# Mutating a Minibinder Against a Sigma-70 Region 2 Protein

The target is an RNA polymerase sigma-70 region 2 domain-containing protein from Gammaproteobacteria, and the sequence used may be only one domain of it. Its binding site is a helical surface where aromatic and aliphatic side chains lie between basic and acidic groups.

Target sequence: MALSNVEVDALIVAMQSAGPNRKAAVAKLYLEFSAKIQLYLTIRGIKDSEAEDLMHEIFIALIRRSSSFTPCGKGRGWLWAVTRSMLTDKQRSTPKVALSEFDDNLAFSSADIDEARLKACIEGQMHQFTRTEPESTFALSLVMDDHLELSAVADILGRSYGATREFMRQCKIKLNRYIQDCLTS

Starting binder, a 64-residue minibinder: MKKKKKKLSKKEREEALLFLEVVAEKYGIKFDPEDPEDKELIRAFETGNLREIIEAFPKRFLGP

In silico complex, binder last:
Amino acid sequence: MALSNVEVDALIVAMQSAGPNRKAAVAKLYLEFSAKIQLYLTIRGIKDSEAEDLMHEIFIALIRRSSSFTPCGKGRGWLWAVTRSMLTDKQRSTPKVALSEFDDNLAFSSADIDEARLKACIEGQMHQFTRTEPESTFALSLVMDDHLELSAVADILGRSYGATREFMRQCKIKLNRYIQDCLTS
Amino acid sequence: MKKKKKKLSKKEREEALLFLEVVAEKYGIKFDPEDPEDKELIRAFETGNLREIIEAFPKRFLGP
Repeated sequence: MALSNVEVDALIVAMQSAGPNRKAAVAKLYLEFSAKIQLYLTIRGIKDSEAEDLMHEIFIALIRRSSSFTPCGKGRGWLWAVTRSMLTDKQRSTPKVALSEFDDNLAFSSADIDEARLKACIEGQMHQFTRTEPESTFALSLVMDDHLELSAVADILGRSYGATREFMRQCKIKLNRYIQDCLTS
Repeated sequence: MKKKKKKLSKKEREEALLFLEVVAEKYGIKFDPEDPEDKELIRAFETGNLREIIEAFPKRFLGP
């Protein structure tokens, strides 16, 4: 049920002006992104008691700033840029840590045994991974679901490019261990 | 620490209303800024402060 990049662009355009599709577009973007934005805010240090309200402020800003959006396949990047800008305004951005740069060569492999059973196992492990490793899940989702380049992920996470590469490498290792459970069961 | 206030234009208030109607419909929350019984919400819309509008929105259906 994930929105394509074309669909995200079209929904942002539909928010630009009054019309019968505007409210539905807001609802679809809210359904797709609200929990993810809220998770992002808590990872970046916003208290749980404030995160939902700030996420709502961000959505209102998305509607307001959609007037300047030109569809070009980058609506997800635009959405996260607005989100990051709103967070920065709230927190007075403070870059904290320089980490070593590192190449990331991990890849997943799989063997087809029973696609339905494997899919159900992977979905369960992804649910468990999300509960146990929320920051890792969020970071991986920016690449896997939002198709962002690593430099954009680094900006969103408030990390250097090299620290982001290393963090993503560690995230993939952790996720792979959860997935390997499905392959050996 | 005092929160900074930012007054909203008419257009920005319409955008806030649009979004909050979406949220209210999703969670089955009664939300009517035209209802005189919702005086706190009406006041928040009259002041044009986004934070106050969001804070006045019924919280019991959106979380703690």

The binder's first helix lies against target residues including Lys23, Tyr30, Ile60 and Arg64, while its third helix faces target Asp53, His56, Glu57 and Ile60. All structures and binding effects described here are predicted by computation, not measured in the laboratory. Each variant is made from, and compared with, the best design so far.

## 1. K3E/E55K

Binder Lys3, in the N-terminal loop, has no lasting target contact, and Glu55, in helix 3, only grazes target Asp53. With K3E/E55K, the starting design is predicted to be outperformed as a binder, and both mutations are carried forward.

Glu3 remains free, Lys55 still only grazes Asp53, and binder Glu12 loses its salt bridge to target Arg64. A positive charge near Asp53 may relieve repulsion, although neither mutation is tested alone.

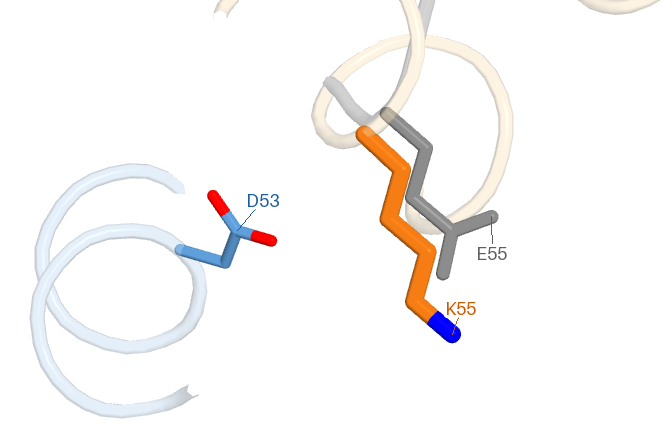
E55K beside target Asp53, with the old side chain in gray, the new one in orange and the target's residues in blue. Each close-up shows one of several predicted models, with close polar atoms joined by dashes; the text counts only contacts that most of the models share.

## 2. Y27L

Binder Tyr27, in helix 1, rests against target Tyr30. In the Y27L variant, the predicted hold on the target is much weaker, and tyrosine stays.

No reliable binding pose emerges. Leucine has neither a flat ring nor a hydroxyl, so it probably makes a poorer partner for the target's tyrosine.

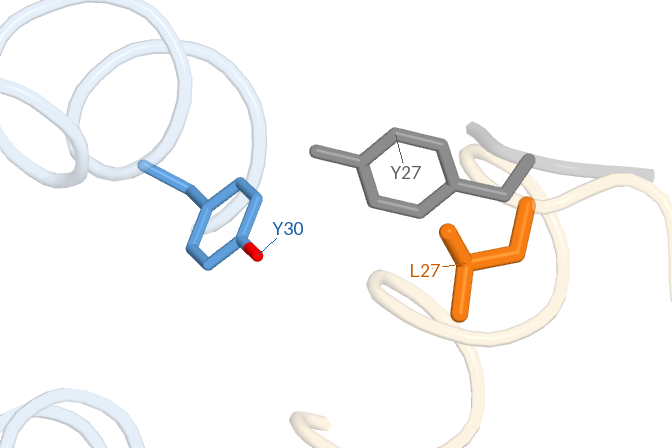
Y27L beside target Tyr30.

## 3. F19L

Binder Phe19, in helix 1, nestles among target Tyr30, His56, Phe59 and Ile60. The F19L variant is predicted to bind much worse and is discarded.

Its placement on the target is uncertain. Leucine keeps the hydrophobic character but is smaller, and probably cannot fill this largely aromatic pocket.

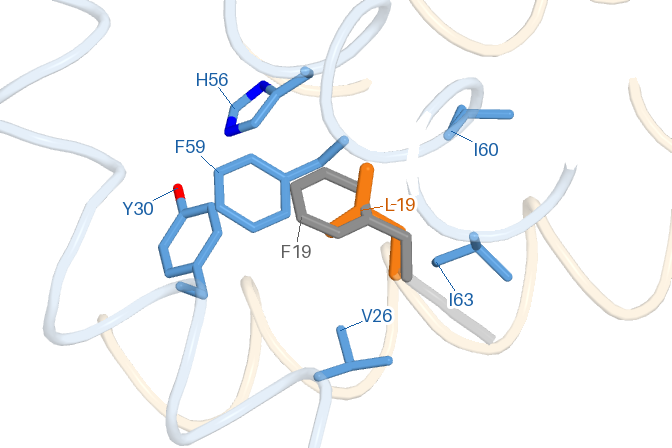
F19L among target Tyr30, His56, Phe59 and Ile60.

## 4. K55S

Binder Lys55 lies at the edge of the interface, just reaching target Asp53. If K55S is made, the best design so far is expected to remain the better binder, so lysine is kept.

The serine variant has no dependable pose. The loss is consistent with a useful positive charge near Asp53, though serine's lower preference for helices could also contribute.

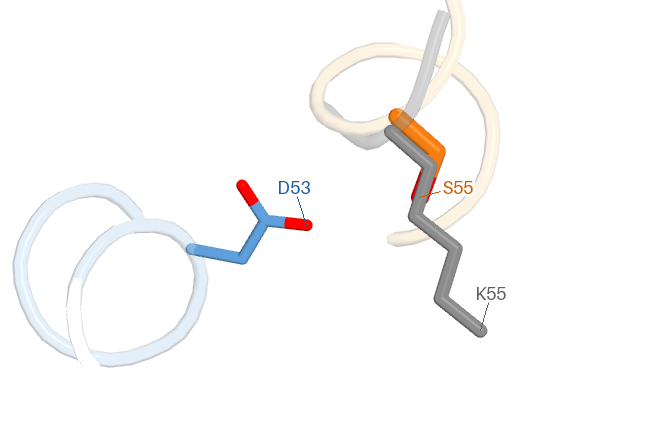
K55S near target Asp53.

## 5. I54M

Binder Ile54, in helix 3, lies against target Asp53, His56, Glu57 and Ile60. In the I54M variant, the modelled hold is much weaker, and isoleucine remains.

The complex cannot be modelled with confidence. Methionine is longer, unbranched and more flexible, which suggests that shape matters here as well as hydrophobicity.

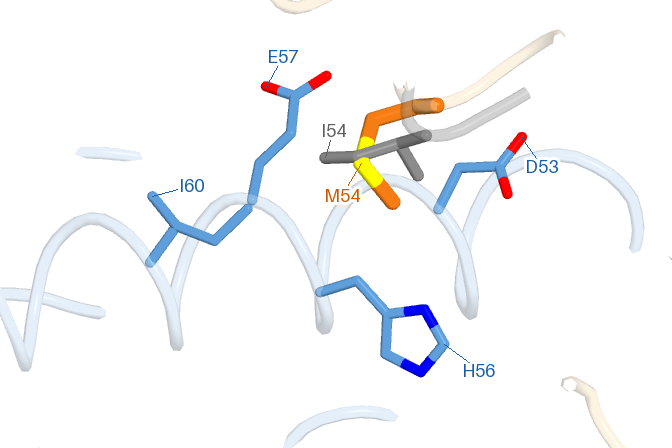
I54M with target Asp53, His56, Glu57 and Ile60.

## 6. E15W/E21M

In binder helix 1, Glu15 packs against target Ile63 and Arg64, and Glu21 forms a salt bridge with target Lys23. The E15W/E21M variant is predicted to bind much worse, and neither mutation is kept.

No trustworthy pose is found. Two negative charges disappear from a basic part of the site, and tryptophan may crowd its neighbours, but these effects cannot be separated.

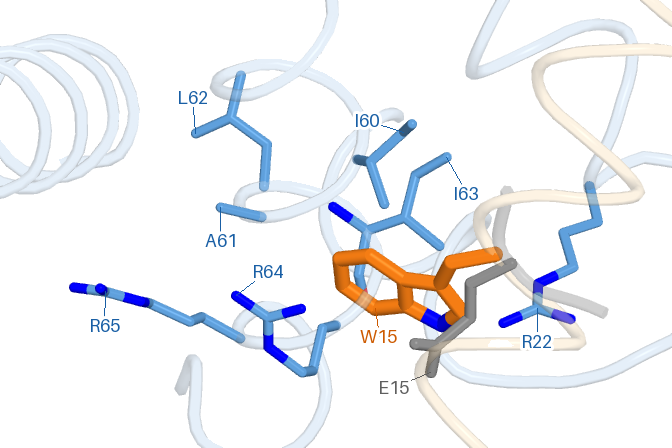
E15W near target Arg22, Ile63 and Arg64, with the variant laid onto the earlier design's pose.

## 7. F19Y

Binder Phe19 occupies the pocket formed by target Tyr30, His56, Phe59 and Ile60. With F19Y, the best design so far is predicted to be outperformed, and this variant takes its place.

Tyr19 keeps the same packing partners and adds a hydrogen bond to His56. The gain probably comes from preserving the six-membered ring, which leucine lacks, while offering a hydroxyl to the pocket's polar edge.

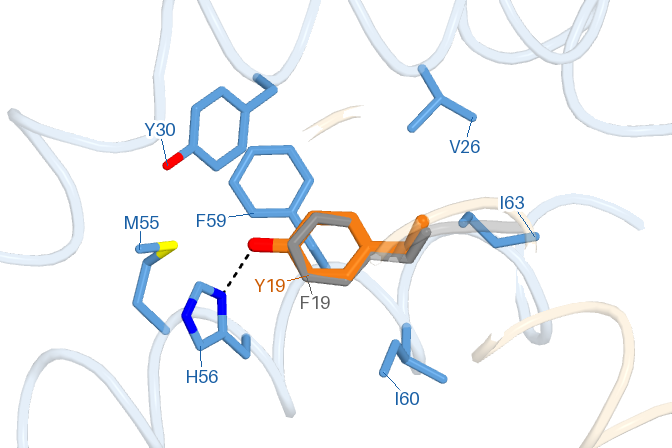
F19Y among target Tyr30, His56, Phe59 and Ile60.

## 8. E21D/V23L

In binder helix 1, Glu21 pairs with target Lys23, and Val23 touches target Tyr30 and His56. In the E21D/V23L variant, the predicted hold is weaker, so both original residues stay.

Asp21 keeps the salt bridge and packs against Lys23, while Leu23 retains Tyr30 but loses His56. Binder Glu25, Phe57 and Leu62 gain packing contacts, but binder Lys59 loses its salt bridge to target Asp53. The binder may sit slightly differently, and neither mutation can be singled out.

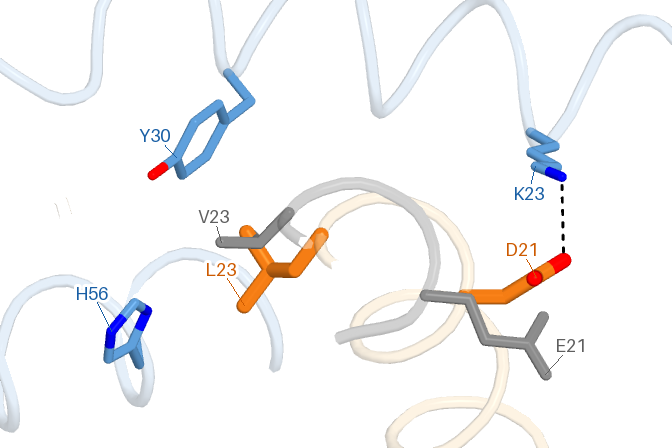
V23L and E21D with target Lys23, Tyr30 and His56.

## 9. Y19H

Binder Tyr19 fills its pocket beside target Tyr30, Phe59 and Ile60 and hydrogen-bonds to target His56. The Y19H variant is computed to bind much worse and is set aside.

Its binding mode is unresolved. Histidine is aromatic and can form hydrogen bonds, but it is smaller and more polar. Taken with the leucine result, this suggests that the pocket first needs a large hydrophobic ring.

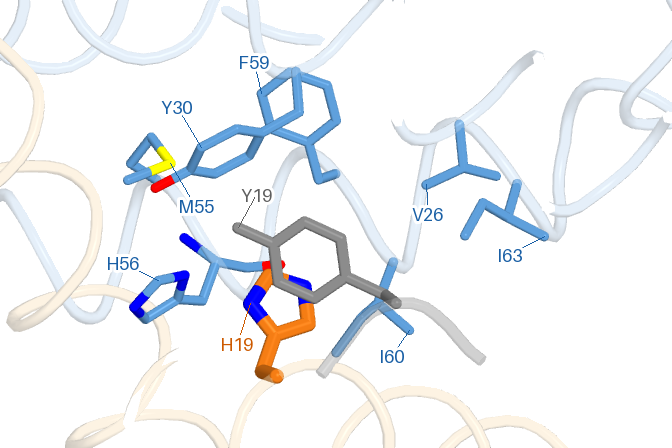
Y19H near target Tyr30, His56, Phe59 and Ile60, with the variant laid onto the earlier design's pose.

## 10. P58R

Binder Pro58, in helix 3, makes no persistent contact with the target. If P58R is made, the best design so far is predicted to be outperformed by a wide margin, and the mutation is adopted.

Arg58 packs against target Glu52 and Asp53 and forms a salt bridge with Asp53. Binder Lys59 gives up its own bridge to Asp53, and binder Leu18 loses contact with target Val26. A long, positive side chain appears to suit this acidic patch, and removing proline may also steady the helix.

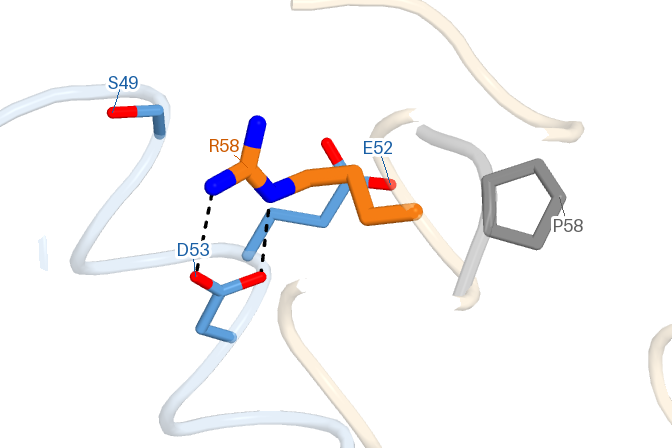
P58R near target Ser49, Glu52 and Asp53.

## 11. I54V/R58N

Binder Ile54 touches target Asp53, His56, Glu57 and Ile60, while binder Arg58 lies against target Glu52 and bridges to Asp53. In the I54V/R58N variant, the modelled hold is much weaker, and the pair is dropped.

Val54 no longer reaches Glu57 or Ile60. Asn58 hydrogen-bonds to Asp53 and His56, and binder Val23 regains contact with His56. These additions apparently fail to offset the lost packing and salt bridge, though each mutation's share is unknown.

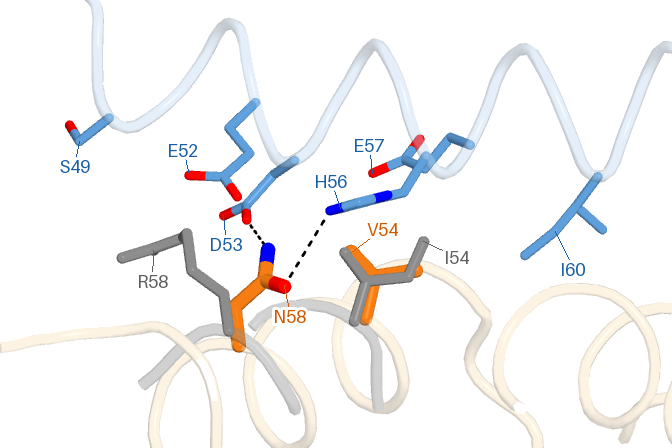
I54V and R58N with target Glu52, Asp53, His56, Glu57 and Ile60.

## 12. R51H/K55Y

In binder helix 3, Arg51 packs against target Glu57 and forms a salt bridge with it, and Lys55 brushes target Asp53. The R51H/K55Y variant is predicted to bind worse and is not retained.

His51 makes only a hydrogen bond to Glu57, and Tyr55 remains marginal to Asp53. Both mutations remove positive charge opposite acidic residues, so either or both could explain the decline.

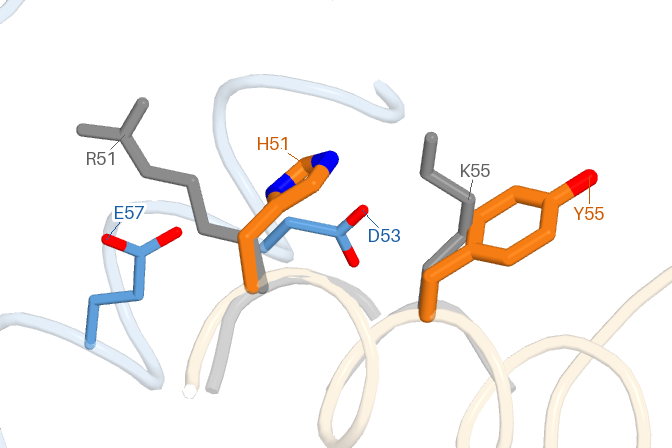
R51H and K55Y with target Asp53 and Glu57.

## 13. K6R

Binder Lys6, in the N-terminal loop, has no stable target contact. With K6R, the best design so far is expected to be roughly matched as a binder, and lysine is left in place.

Arg6 finds no steady partner either. Exchanging one positive side chain for another away from the interface probably changes little.

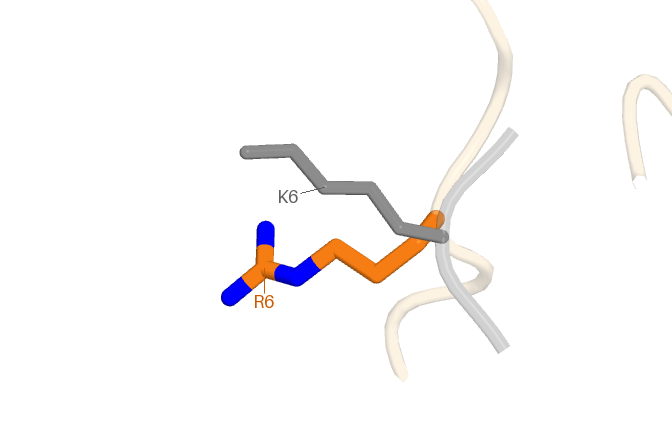
K6R, with no target residue close enough to be drawn.

## 14. P33L

Binder Pro33 sits in a loop after helix 1, without lasting target contact. In the P33L variant, the predicted hold is much weaker, so proline stays.

Leu33 does not engage the target either, yet contacts disappear elsewhere. Binder Leu18 leaves target Ile63, binder Tyr27 loses a hydrogen bond to target Tyr30, and binder Arg58 stops packing against target Glu52. Proline's rigidity may help the loop keep the binding helices aligned.

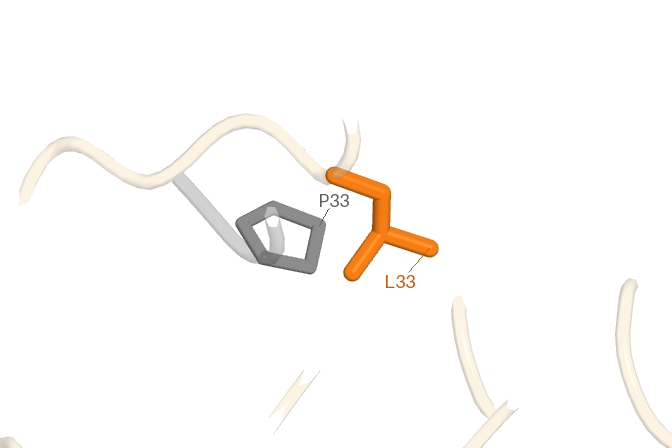
P33L, with no target residue close enough to be drawn.

## 15. K4S/K6R

Binder Lys4 and Lys6, both in the N-terminal loop, make no sustained target contact. The K4S/K6R variant is predicted to bind about as well and is not carried forward.

Ser4 just brushes target Glu57, and Arg6 remains free. These positions seem to contribute little to the interface.

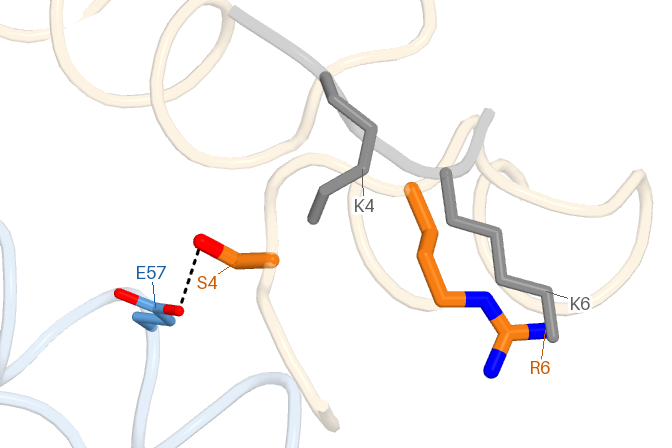
K4S and K6R with target Glu57, the old binder laid onto the new pose.

## 16. R58L

Binder Arg58 rests against target Glu52 and Asp53, forming a salt bridge with the latter. If R58L is made, the best design so far is predicted to remain much the better binder, and arginine is kept.

The variant yields no convincing pose. Leucine favors helices but cannot pair with a carboxylate, suggesting that arginine's benefit depends on its charge and reach, beyond simply replacing proline.

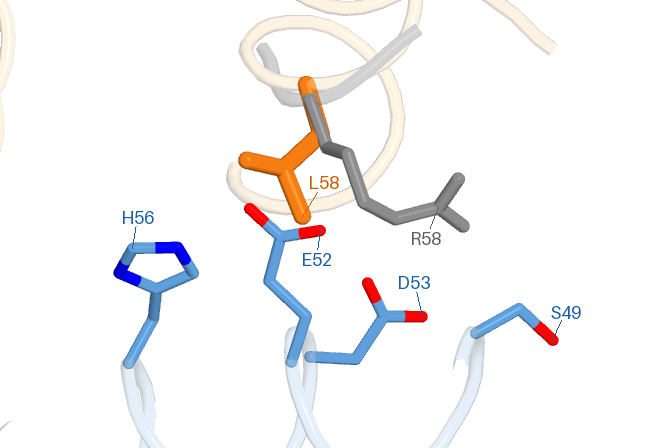
R58L near target Ser49, Glu52, Asp53 and His56.

## 17. L62Y

Binder Leu62, in helix 3, lightly touches target Glu52 and His56. In the L62Y variant, the computed hold is weaker, and leucine remains.

Tyr62 only skims Glu52, while binder Ile54 loses target Ile60 and binder Arg58 no longer packs against Glu52. The larger ring may nudge helix 3 out of position.

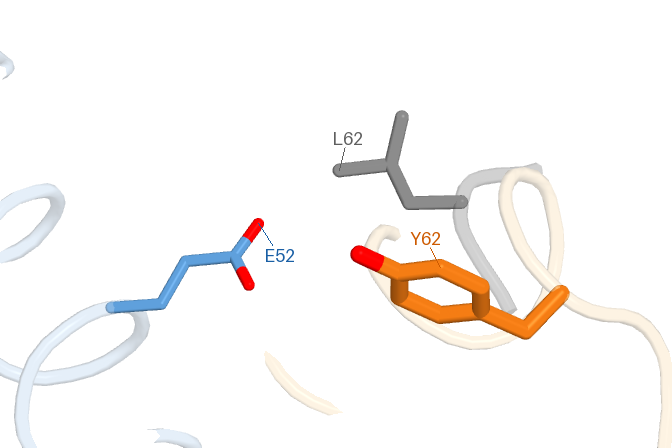
L62Y near target Glu52, with the old binder laid onto the new pose.

## What the target wants from a binder

The best design overall comes from variant 10 and carries K3E/F19Y/E55K/P58R. It is predicted to bind much better than the starting design, with a confidently modelled interface.

Final sequence: MKEKKKKLSKKEREEALLYLEVVAEKYGIKFDPEDPEDKELIRAFETGNLREIIKAFRKRFLGP

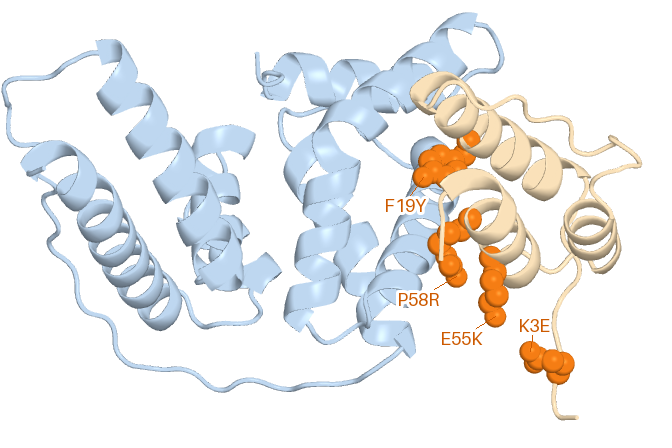
The final complex, with the target in pale blue, the binder in pale orange and side chains that differ from the start as orange spheres.

The predictions favor a closely fitted hydrophobic centre. Binder position 19 needs a large aromatic ring, preferably tyrosine, to fill the pocket and hydrogen-bond to target His56. Tyrosine at binder position 27 suits target Tyr30, and isoleucine at position 54 spans the surface from target Asp53 to Ile60. Binder Ala16, Leu18, Val22, Val23 and Leu50 supply the surrounding packing.

On either side, the predictions favor complementary charge. Binder Glu12, Glu15, Glu21 and Glu25 pair with target Arg64, Arg22 and Lys23, although none is tested alone. Helix 3 is best kept positive, above all with arginine at position 58 facing target Glu52 and Asp53, supported by binder Arg51 at target Glu57 and by binder Lys55 near Asp53.

The changes to avoid, on these predictions, are leucine or histidine at binder position 19, leucine at 27, methionine at 54, tyrosine at 62, and the loss of charges facing the target. Binder Pro33 is worth preserving despite lying outside the interface, whereas positions 4 and 6 tolerate the substitutions tried.